Mutating a nanobody against elongation factor 1-beta

Our target is elongation factor 1-beta from Methanococcus maripaludis: MATVIAKVKVMPTSPEVDKESLKATLKELVENNDAKCRGVSDEPLAFGLYTVFVMVEMEEKEGGMDPIEEAMNALENVESAEVVELSLV

Our starting nanobody, numbered sequentially rather than by an antibody scheme, is: QVQLQESGGGLVQAGDSLRLSCTTSGSTLGFPRMGWFRQAPGEEREFGASISRSGRTNYADSVKGRFTISRDNAKNTVYLQMNSLKAEDTAVYYCAASNLLDGFTLGTVNYWGQGTQVTVSS

Backbone model:
Amino acid sequence: MATVIAKVKVMPTSPEVDKESLKATLKELVENNDAKCRGVSDEPLAFGLYTVFVMVEMEEKEGGMDPIEEAMNALENVESAEVVELSLV
Amino acid sequence: QVQLQESGGGLVQAGDSLRLSCTTSGSTLGFPRMGWFRQAPGEEREFGASISRSGRTNYADSVKGRFTISRDNAKNTVYLQMNSLKAEDTAVYYCAASNLLDGFTLGTVNYWGQGTQVTVSS
Repeated sequence: MATVIAKVKVMPTSPEVDKESLKATLKELVENNDAKCRGVSDEPLAFGLYTVFVMVEMEEKEGGMDPIEEAMNALENVESAEVVELSLV
Repeated sequence: QVQLQESGGGLVQAGDSLRLSCTTSGSTLGFPRMGWFRQAPGEEREFGASISRSGRTNYADSVKGRFTISRDNAKNTVYLQMNSLKAEDTAVYYCAASNLLDGFTLGTVNYWGQGTQVTVSS
């Protein structure tokens, strides 16, 4: 089975969402879903908004990133989460 | 080995509908963006439609309002519903998948299907 790295772009619901709390939640979520969190970063966007990027390492398996992406999108403080890049390692 | 397999092509008359399907094998990860290009005889392969994992769509101007792309991530399948077909829609339709969400172009597509012929007679 091949190792895959997925880059997930996460948008908070507002600029007031605590950045470090969100990053910690996302890391825990990934690790609770049979994957390794390779890193969580954030970038300023505009007008106080920020974007969080989560680097997810996992073995290729049925369902792929669907459980993780779905779980991230279900979080209260997440406006959207989407995989923006896949890489095979 | 990732493989994209198209189905649903054929010969139809102008005004008819067809539904194309593209199923992915050899990978269980849903590609960030999948879609369809088409190539008429003697022309370059051109963008038709694309869809992200979350369902966000983009269409070429020539097919907007007539074609609808959809995606079933659980089945690793992308569909193209083609309504109100015209003779100028005659082409080989290629399923395409990209490892990148943005930049769905001939240069950024990572995997191509073998193509399915759609022929629209007047």

Every structure and binding effect here is computed, and none is measured.

We begin with L29F+S54R. The binder's L29, in CDR1, rests against the target's V4, E60 and L86, while S54, in CDR2, only grazes target E82. Computed binding goes up, so this becomes our baseline, the design we build on and compare against. F29 keeps the leucine's partners and adds target M58, G64 and M65, and R54 lies against target E69, N73 and E82. Both cover more surface, which probably helps, but we cannot divide the credit.

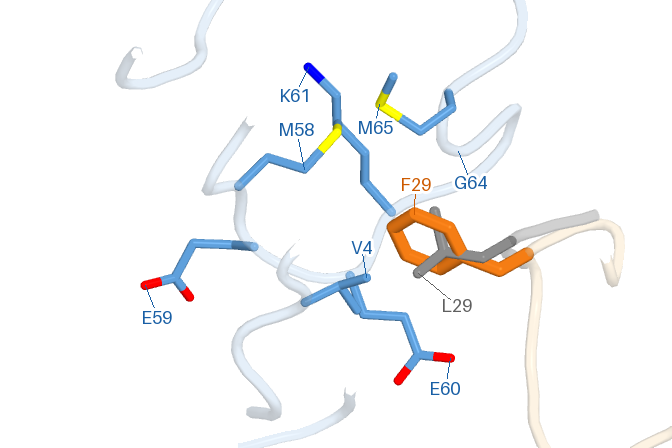
L29F near target V4, M58, E60 and M65, with the old side chain gray, the new one orange and target residues blue. Each close-up shows one of several predicted models, with close polar atoms joined by dashes; the discussion ignores those that don't recur across predictions.

Now take N99L, in CDR3. The asparagine leans on L86, in a target strand, and their backbones share a hydrogen bond. The mutant is predicted to bind more tightly, and we carry it forward. L99 keeps both interactions, although elsewhere the binder's T28 loses touch with target E62. A nonpolar side chain is plausibly a better neighbor for the target's leucine than an amide is.

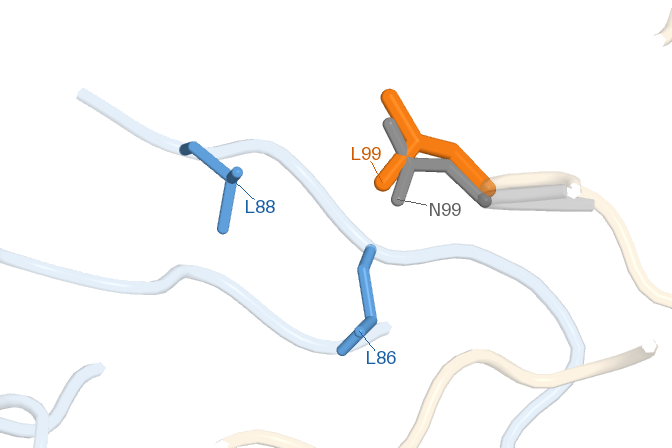
N99L beside target L86 and L88.

Further along CDR3, Y111N replaces a tyrosine that just brushes target L88. Computed binding goes down, and we keep the tyrosine. N111 makes no lasting contact with the target. So faint an interaction hardly explains the result; perhaps the ring helps support the binder's own loop.

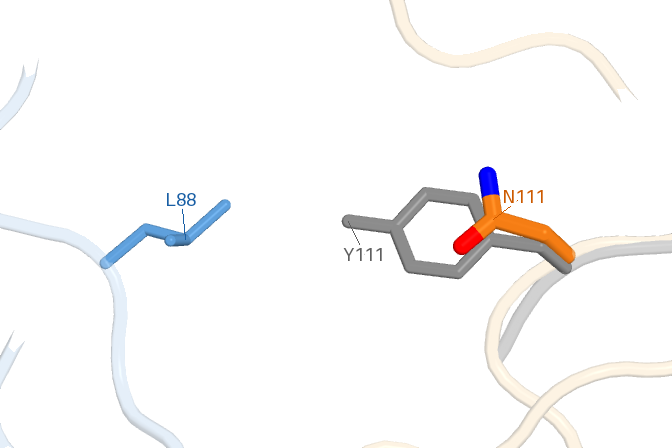
Y111N beside target L88.

With S27D+T28D we return to CDR1. S27 hydrogen-bonds to E60, in a target loop. T28 bonds to that glutamate through its own backbone, and also bonds to the backbone of target K61. This mutant is predicted to bind far more weakly, and we drop it. Of those hydrogen bonds, only the one from the backbone of residue 28 to E60 survives. Both aspartates put negative charge near the glutamate, so repulsion probably compounds the loss.

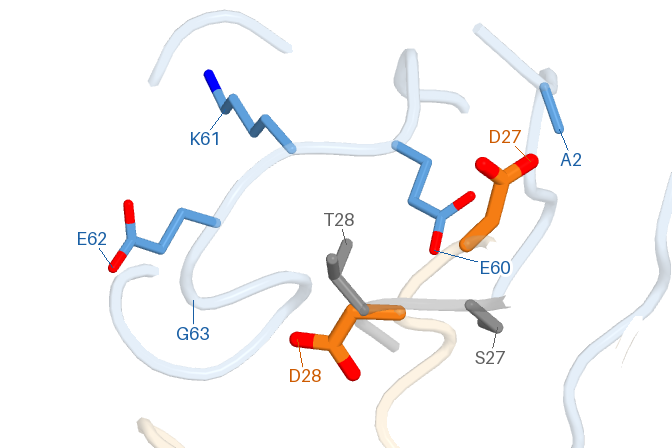
S27D+T28D near target E60, K61 and E62.

F29Y+P32F+L101H spans two loops. F29 occupies the target patch around V4, M58 and L86, and P32, also in CDR1, touches L86. In CDR3, L101 lies against target E82 and V84, pairing its backbone with that of V84. Computed binding goes down sharply, and the baseline stands. The mutant cannot be placed reliably on the target, so we have no new contacts to read. Added bulk or polarity at these nonpolar positions may be responsible.

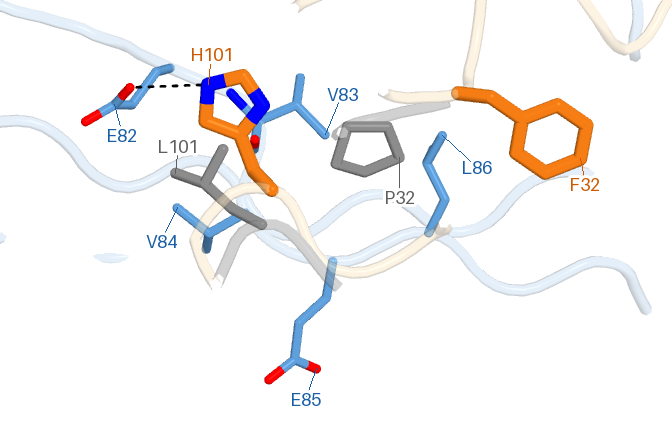
P32F and L101H along target residues E82 to L86.

In CDR2, consider S52Y+R54Q. S52 scarcely reaches target E82, while R54 rests on target E69 and E82. The prediction is much weaker binding, so neither mutation is kept. Y52 still only skims E82. Q54 retains the arginine's partners and hydrogen-bonds to target E69 and the backbone of A81, while the binder's R53 and L99 gain contacts with target V83 and L88, respectively. These gains do not explain the loss, though the bulky tyrosine may be hard to accommodate.

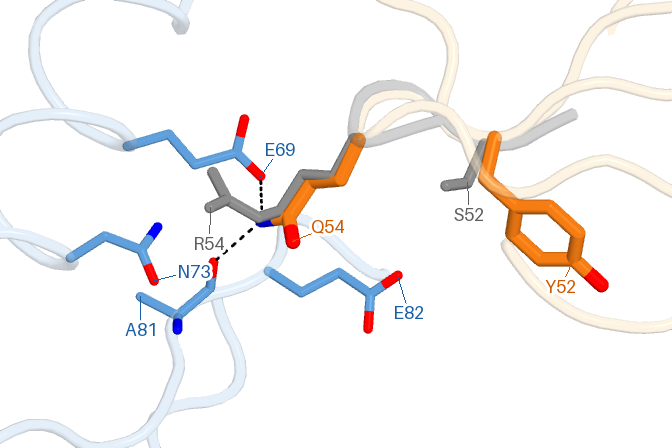
S52Y+R54Q near target E69, N73, A81 and E82.

P32L+R56K changes the proline that touches target L86 and a CDR2 arginine that forms a salt bridge with target E82. Computed binding goes down a long way, and we set the pair aside. No dependable binding arrangement emerges. Lysine preserves the positive charge, so the trouble could be the loss of arginine's reach and hydrogen-bonding geometry, the loss of proline's rigidity, or both.

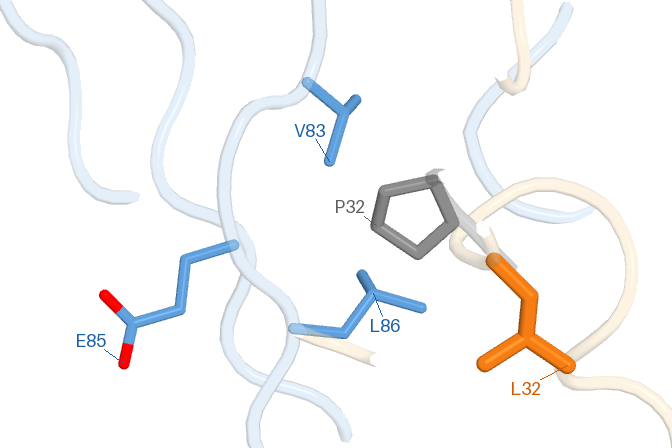
P32L laid onto the baseline's pose, near target V83, E85 and L86.

What about F29R+L99I? F29 sits among target V4, M58, E60, G64, M65 and L86, and L99 both touches L86 and pairs with its backbone. The mutant is predicted to bind far more weakly and is discarded. Its position on the target is uncertain. Despite the nearby glutamate, the patch around binder residue 29 is largely nonpolar and probably unsuited to a charge. Isoleucine, branching close to the backbone, might also fit differently at 99.

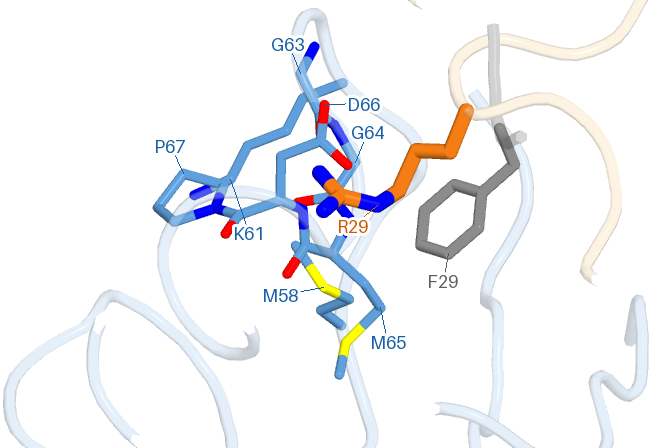
F29R laid onto the baseline's pose, near target M58, G64, M65 and D66.

F29L+P32L+R53Y restores the original leucine in that same patch, replaces the proline beside target L86, and removes a CDR2 arginine that forms salt bridges with D66 and E69 on a target helix. Computed binding goes down steeply, leaving the baseline unchanged. There is no trustworthy complex to inspect. P32L has now appeared in two large losses, which makes it a suspect, but it comes with other mutations both times.

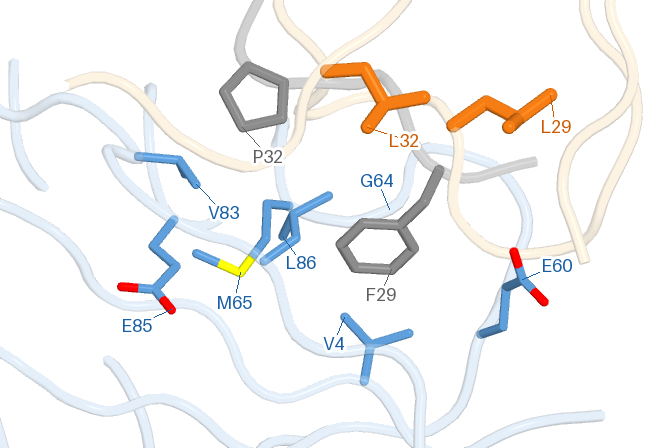
F29L and P32L laid onto the baseline's pose, near target V4, E60, V83 and L86.

Now we try S52V+R53H. The serine has only glancing contact with target E82, and the arginine holds those salt bridges to D66 and E69. This pair is predicted to bind more tightly and becomes the baseline. H53 hydrogen-bonds to target D66, while V52 remains at the margin of E82. The contacts alone do not explain why giving up salt bridges pays. Exposed ion pairs can be worth little in water, and a shorter side chain may cost less to hold still, but the valine could also contribute.

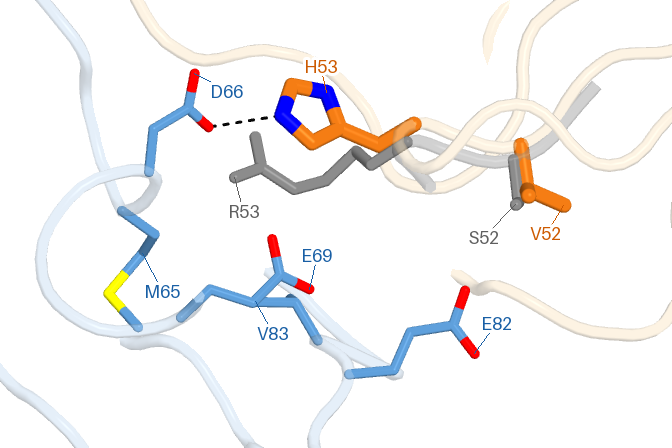
S52V+R53H near target D66, E69, E82 and V83.

Back in CDR3, we have L100I+L101N. L100 lies on target E85, and L101 covers target E82 and V84, with its backbone bonded to V84. Computed binding goes down by a wide margin, so both leucines stay. I100 still touches E85, and N101 keeps both interactions with V84 while hydrogen-bonding to E82. One reading is that the new polar bond cannot make up for leucine's nonpolar cover over the strand, although the isoleucine may share the blame.

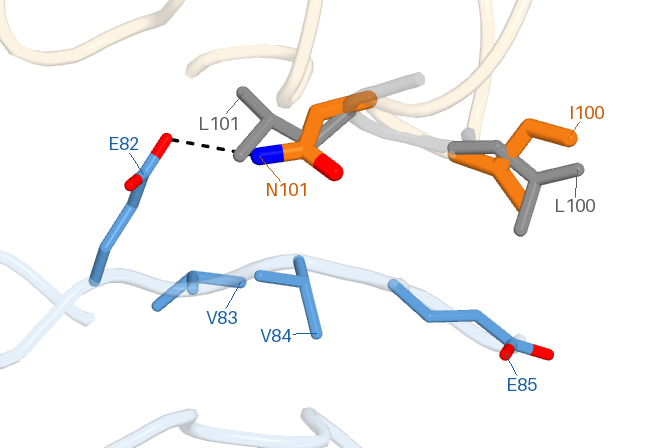
L100I+L101N along target residues E82 to E85.

S27T+F29L+R54Q alters the serine bonded to target E60, the phenylalanine in the patch around target V4 and M58, and the arginine resting on target E69 and E82. Computed binding goes up, and all three enter the baseline. T27 keeps the bond to E60, L29 touches target V4, L86 and L88, and the binder's T28 regains target E62. Q54 hydrogen-bonds to E69 and the backbone of target A81 while still touching E82. That link between helix and strand may help. We also saw R54Q in a large loss with S52Y, which suggests that the tyrosine or the different surroundings mattered there.

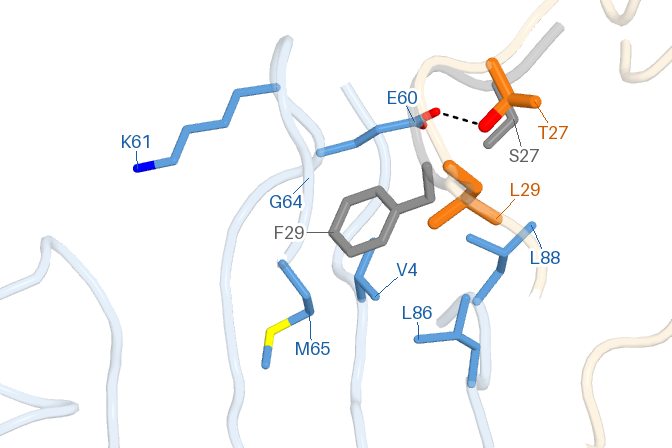
S27T and F29L near target V4, E60, L86 and L88.

T27K puts a positive charge in place of the threonine that hydrogen-bonds to target E60. The mutant is predicted to bind much more weakly, and the threonine stays. The binder shifts, and the lysine, making no salt bridge to E60, merely grazes target S21. The binder's T28 also loses its hydrogen bonds to E60 and K61, along with its packing against K61. This site seems to suit a short hydroxyl side chain better than a long, oppositely charged one.

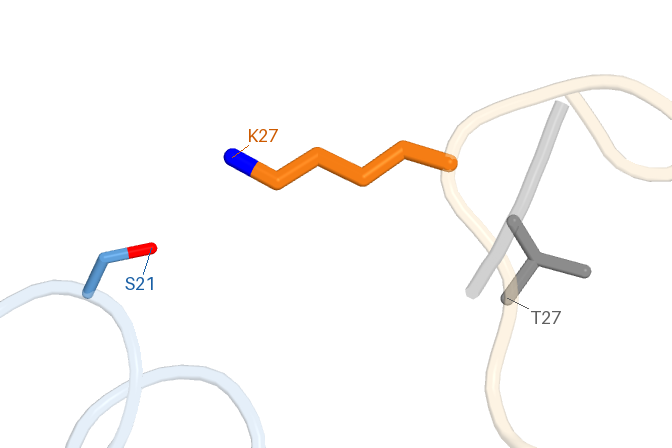
T27K near target S21, with the old binder laid onto the mutant's pose.

With L101F, an aromatic ring replaces the leucine that lies over target E82 and V84 and pairs with the backbone of V84. Computed binding goes down heavily, so we retain leucine. The mutant has no reliable placement on the target. Since this is a single mutation, nonpolar character alone appears insufficient at 101, and leucine's size and shape probably matter too.

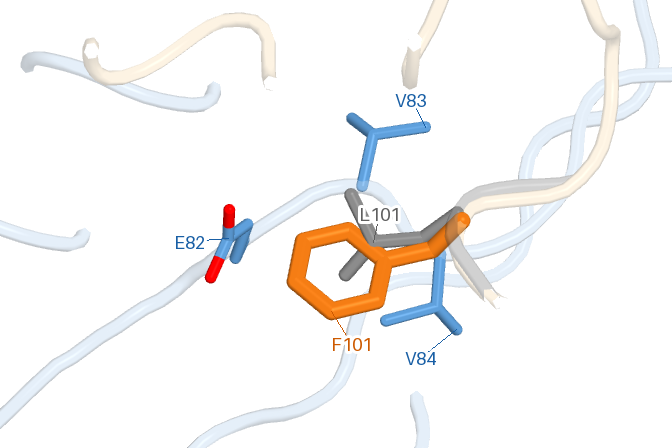
L101F beside target E82, V83 and V84.

Consider T28R. The threonine touches target K61 and E62, bonds to the backbone of K61, and uses its own backbone to bond to target E60. Computed binding is about the same, and the baseline stays. R28 keeps the backbone bond to E60 and lies along all three residues, but loses the bond to K61. Extra surface contact may offset that loss.

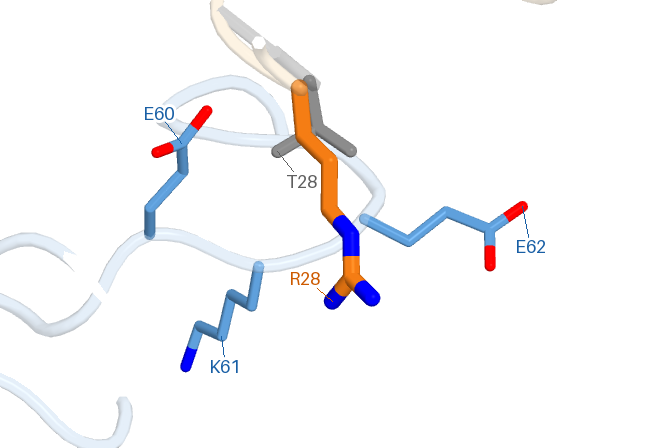
T28R beside target E60, K61 and E62.

We revisit L29F, this time alone, with the leucine touching target V4, L86 and L88. Predicted binding is essentially unchanged, so leucine remains. F29 trades L88 for target M58, E60, G64 and M65, while the binder's T28 gains a hydrogen bond to E60 and its L99 picks up L88. Either nonpolar side chain seems adequate, and more contacts need not mean tighter predicted binding. Our first gain may therefore have come from S54R, or depended on the surrounding sequence.

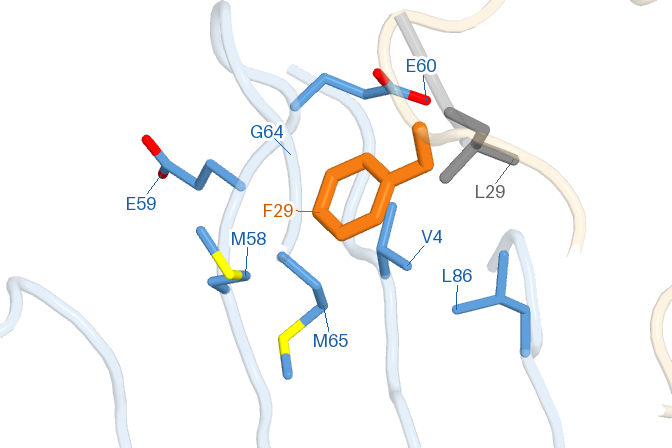
L29F near target V4, M58, E60, M65 and L86.

R56Y exchanges the arginine that forms a salt bridge with target E82 for a neutral aromatic residue. Computed binding goes down greatly, and we keep the arginine. No convincing complex is found. Losing the salt bridge is the likely cause, though the earlier mutant containing R56K leaves open whether charge alone would be enough.

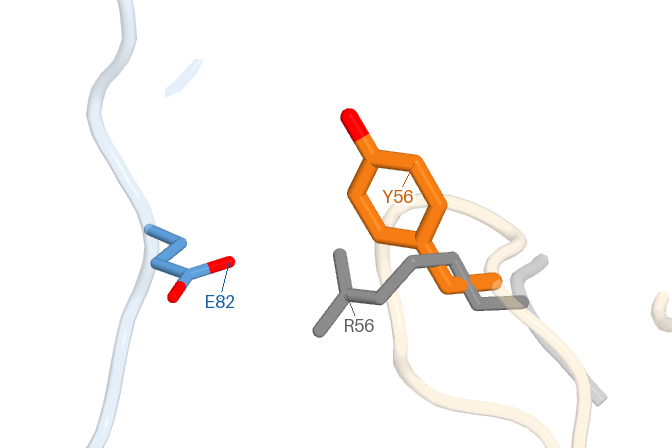
R56Y beside target E82.

In T28V+L29N+L100I, we change the threonine that grips the target loop from E60 to E62, the leucine against target V4, L86 and L88, and the leucine on target E85. The mutant is predicted to bind far more weakly and is not kept. Its placement is too uncertain to give us contacts. A polar asparagine in the nonpolar patch is a plausible cause, but valine also removes a hydroxyl, and L100I has appeared in another large loss.

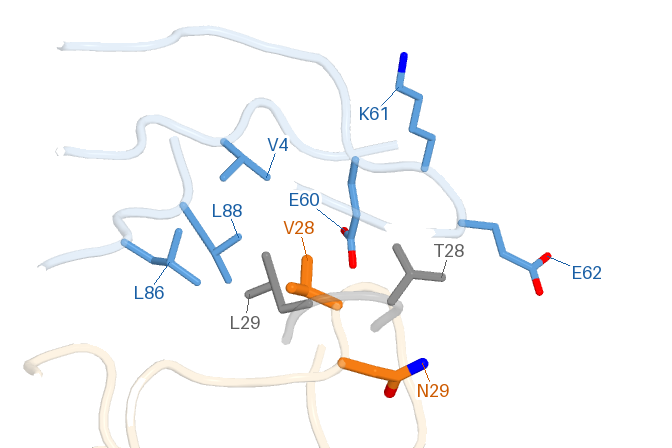
T28V and L29N laid onto the baseline's pose, near target V4, E60, K61 and L86.

The best design overall is thus the baseline reached with S27T+F29L+R54Q. It differs from the start by S27T+S52V+R53H+S54Q+N99L, has a confidently modelled interface, and is predicted to bind far more tightly than the starting nanobody.

Its sequence is: QVQLQESGGGLVQAGDSLRLSCTTSGTTLGFPRMGWFRQAPGEEREFGASIVHQGRTNYADSVKGRFTISRDNAKNTVYLQMNSLKAEDTAVYYCAASLLLDGFTLGTVNYWGQGTQVTVSS

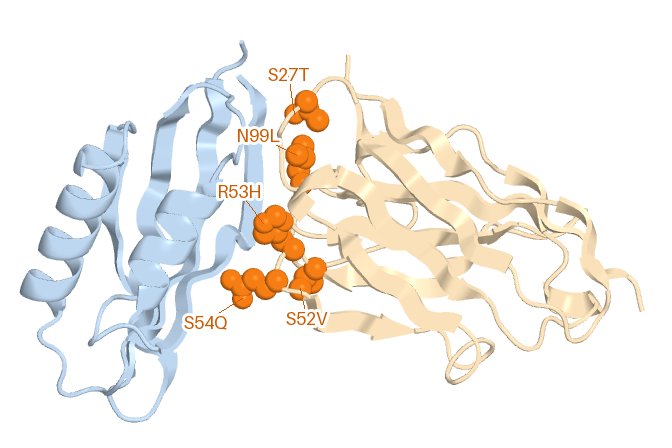
The whole final complex, with the target pale blue, the binder pale orange and side chains that differ from the start as orange spheres.

So what does this target want from a binder? The predictions favor a CDR3 that pairs its backbone with target V84 and L86 and covers that strand with leucines at 99, 100 and 101. Single mutations support leucine at 99 and 101. In CDR1, they favor a small hydroxyl side chain at 27 facing target E60, a backbone bond to E60 from threonine or arginine at 28, and leucine or phenylalanine at 29 against target V4 and L86. In CDR2, they favor arginine at 56 for target E82. Histidine at 53 and glutamine at 54, bonding to target D66 and E69, are favored alongside valine at 52, though that evidence comes only from combined mutations.

The predictions argue against lysine at binder position 27, tyrosine at 56, phenylalanine at 101 and asparagine at 111. Less directly, they discourage acidic side chains near target E60, polar ones at binder positions 29 and 101, tyrosine at 52, and replacing the binder's P32. Although this face of the target is acidic, they favor side chains that fit it and preserve its backbone hydrogen bonds over simply adding positive charge.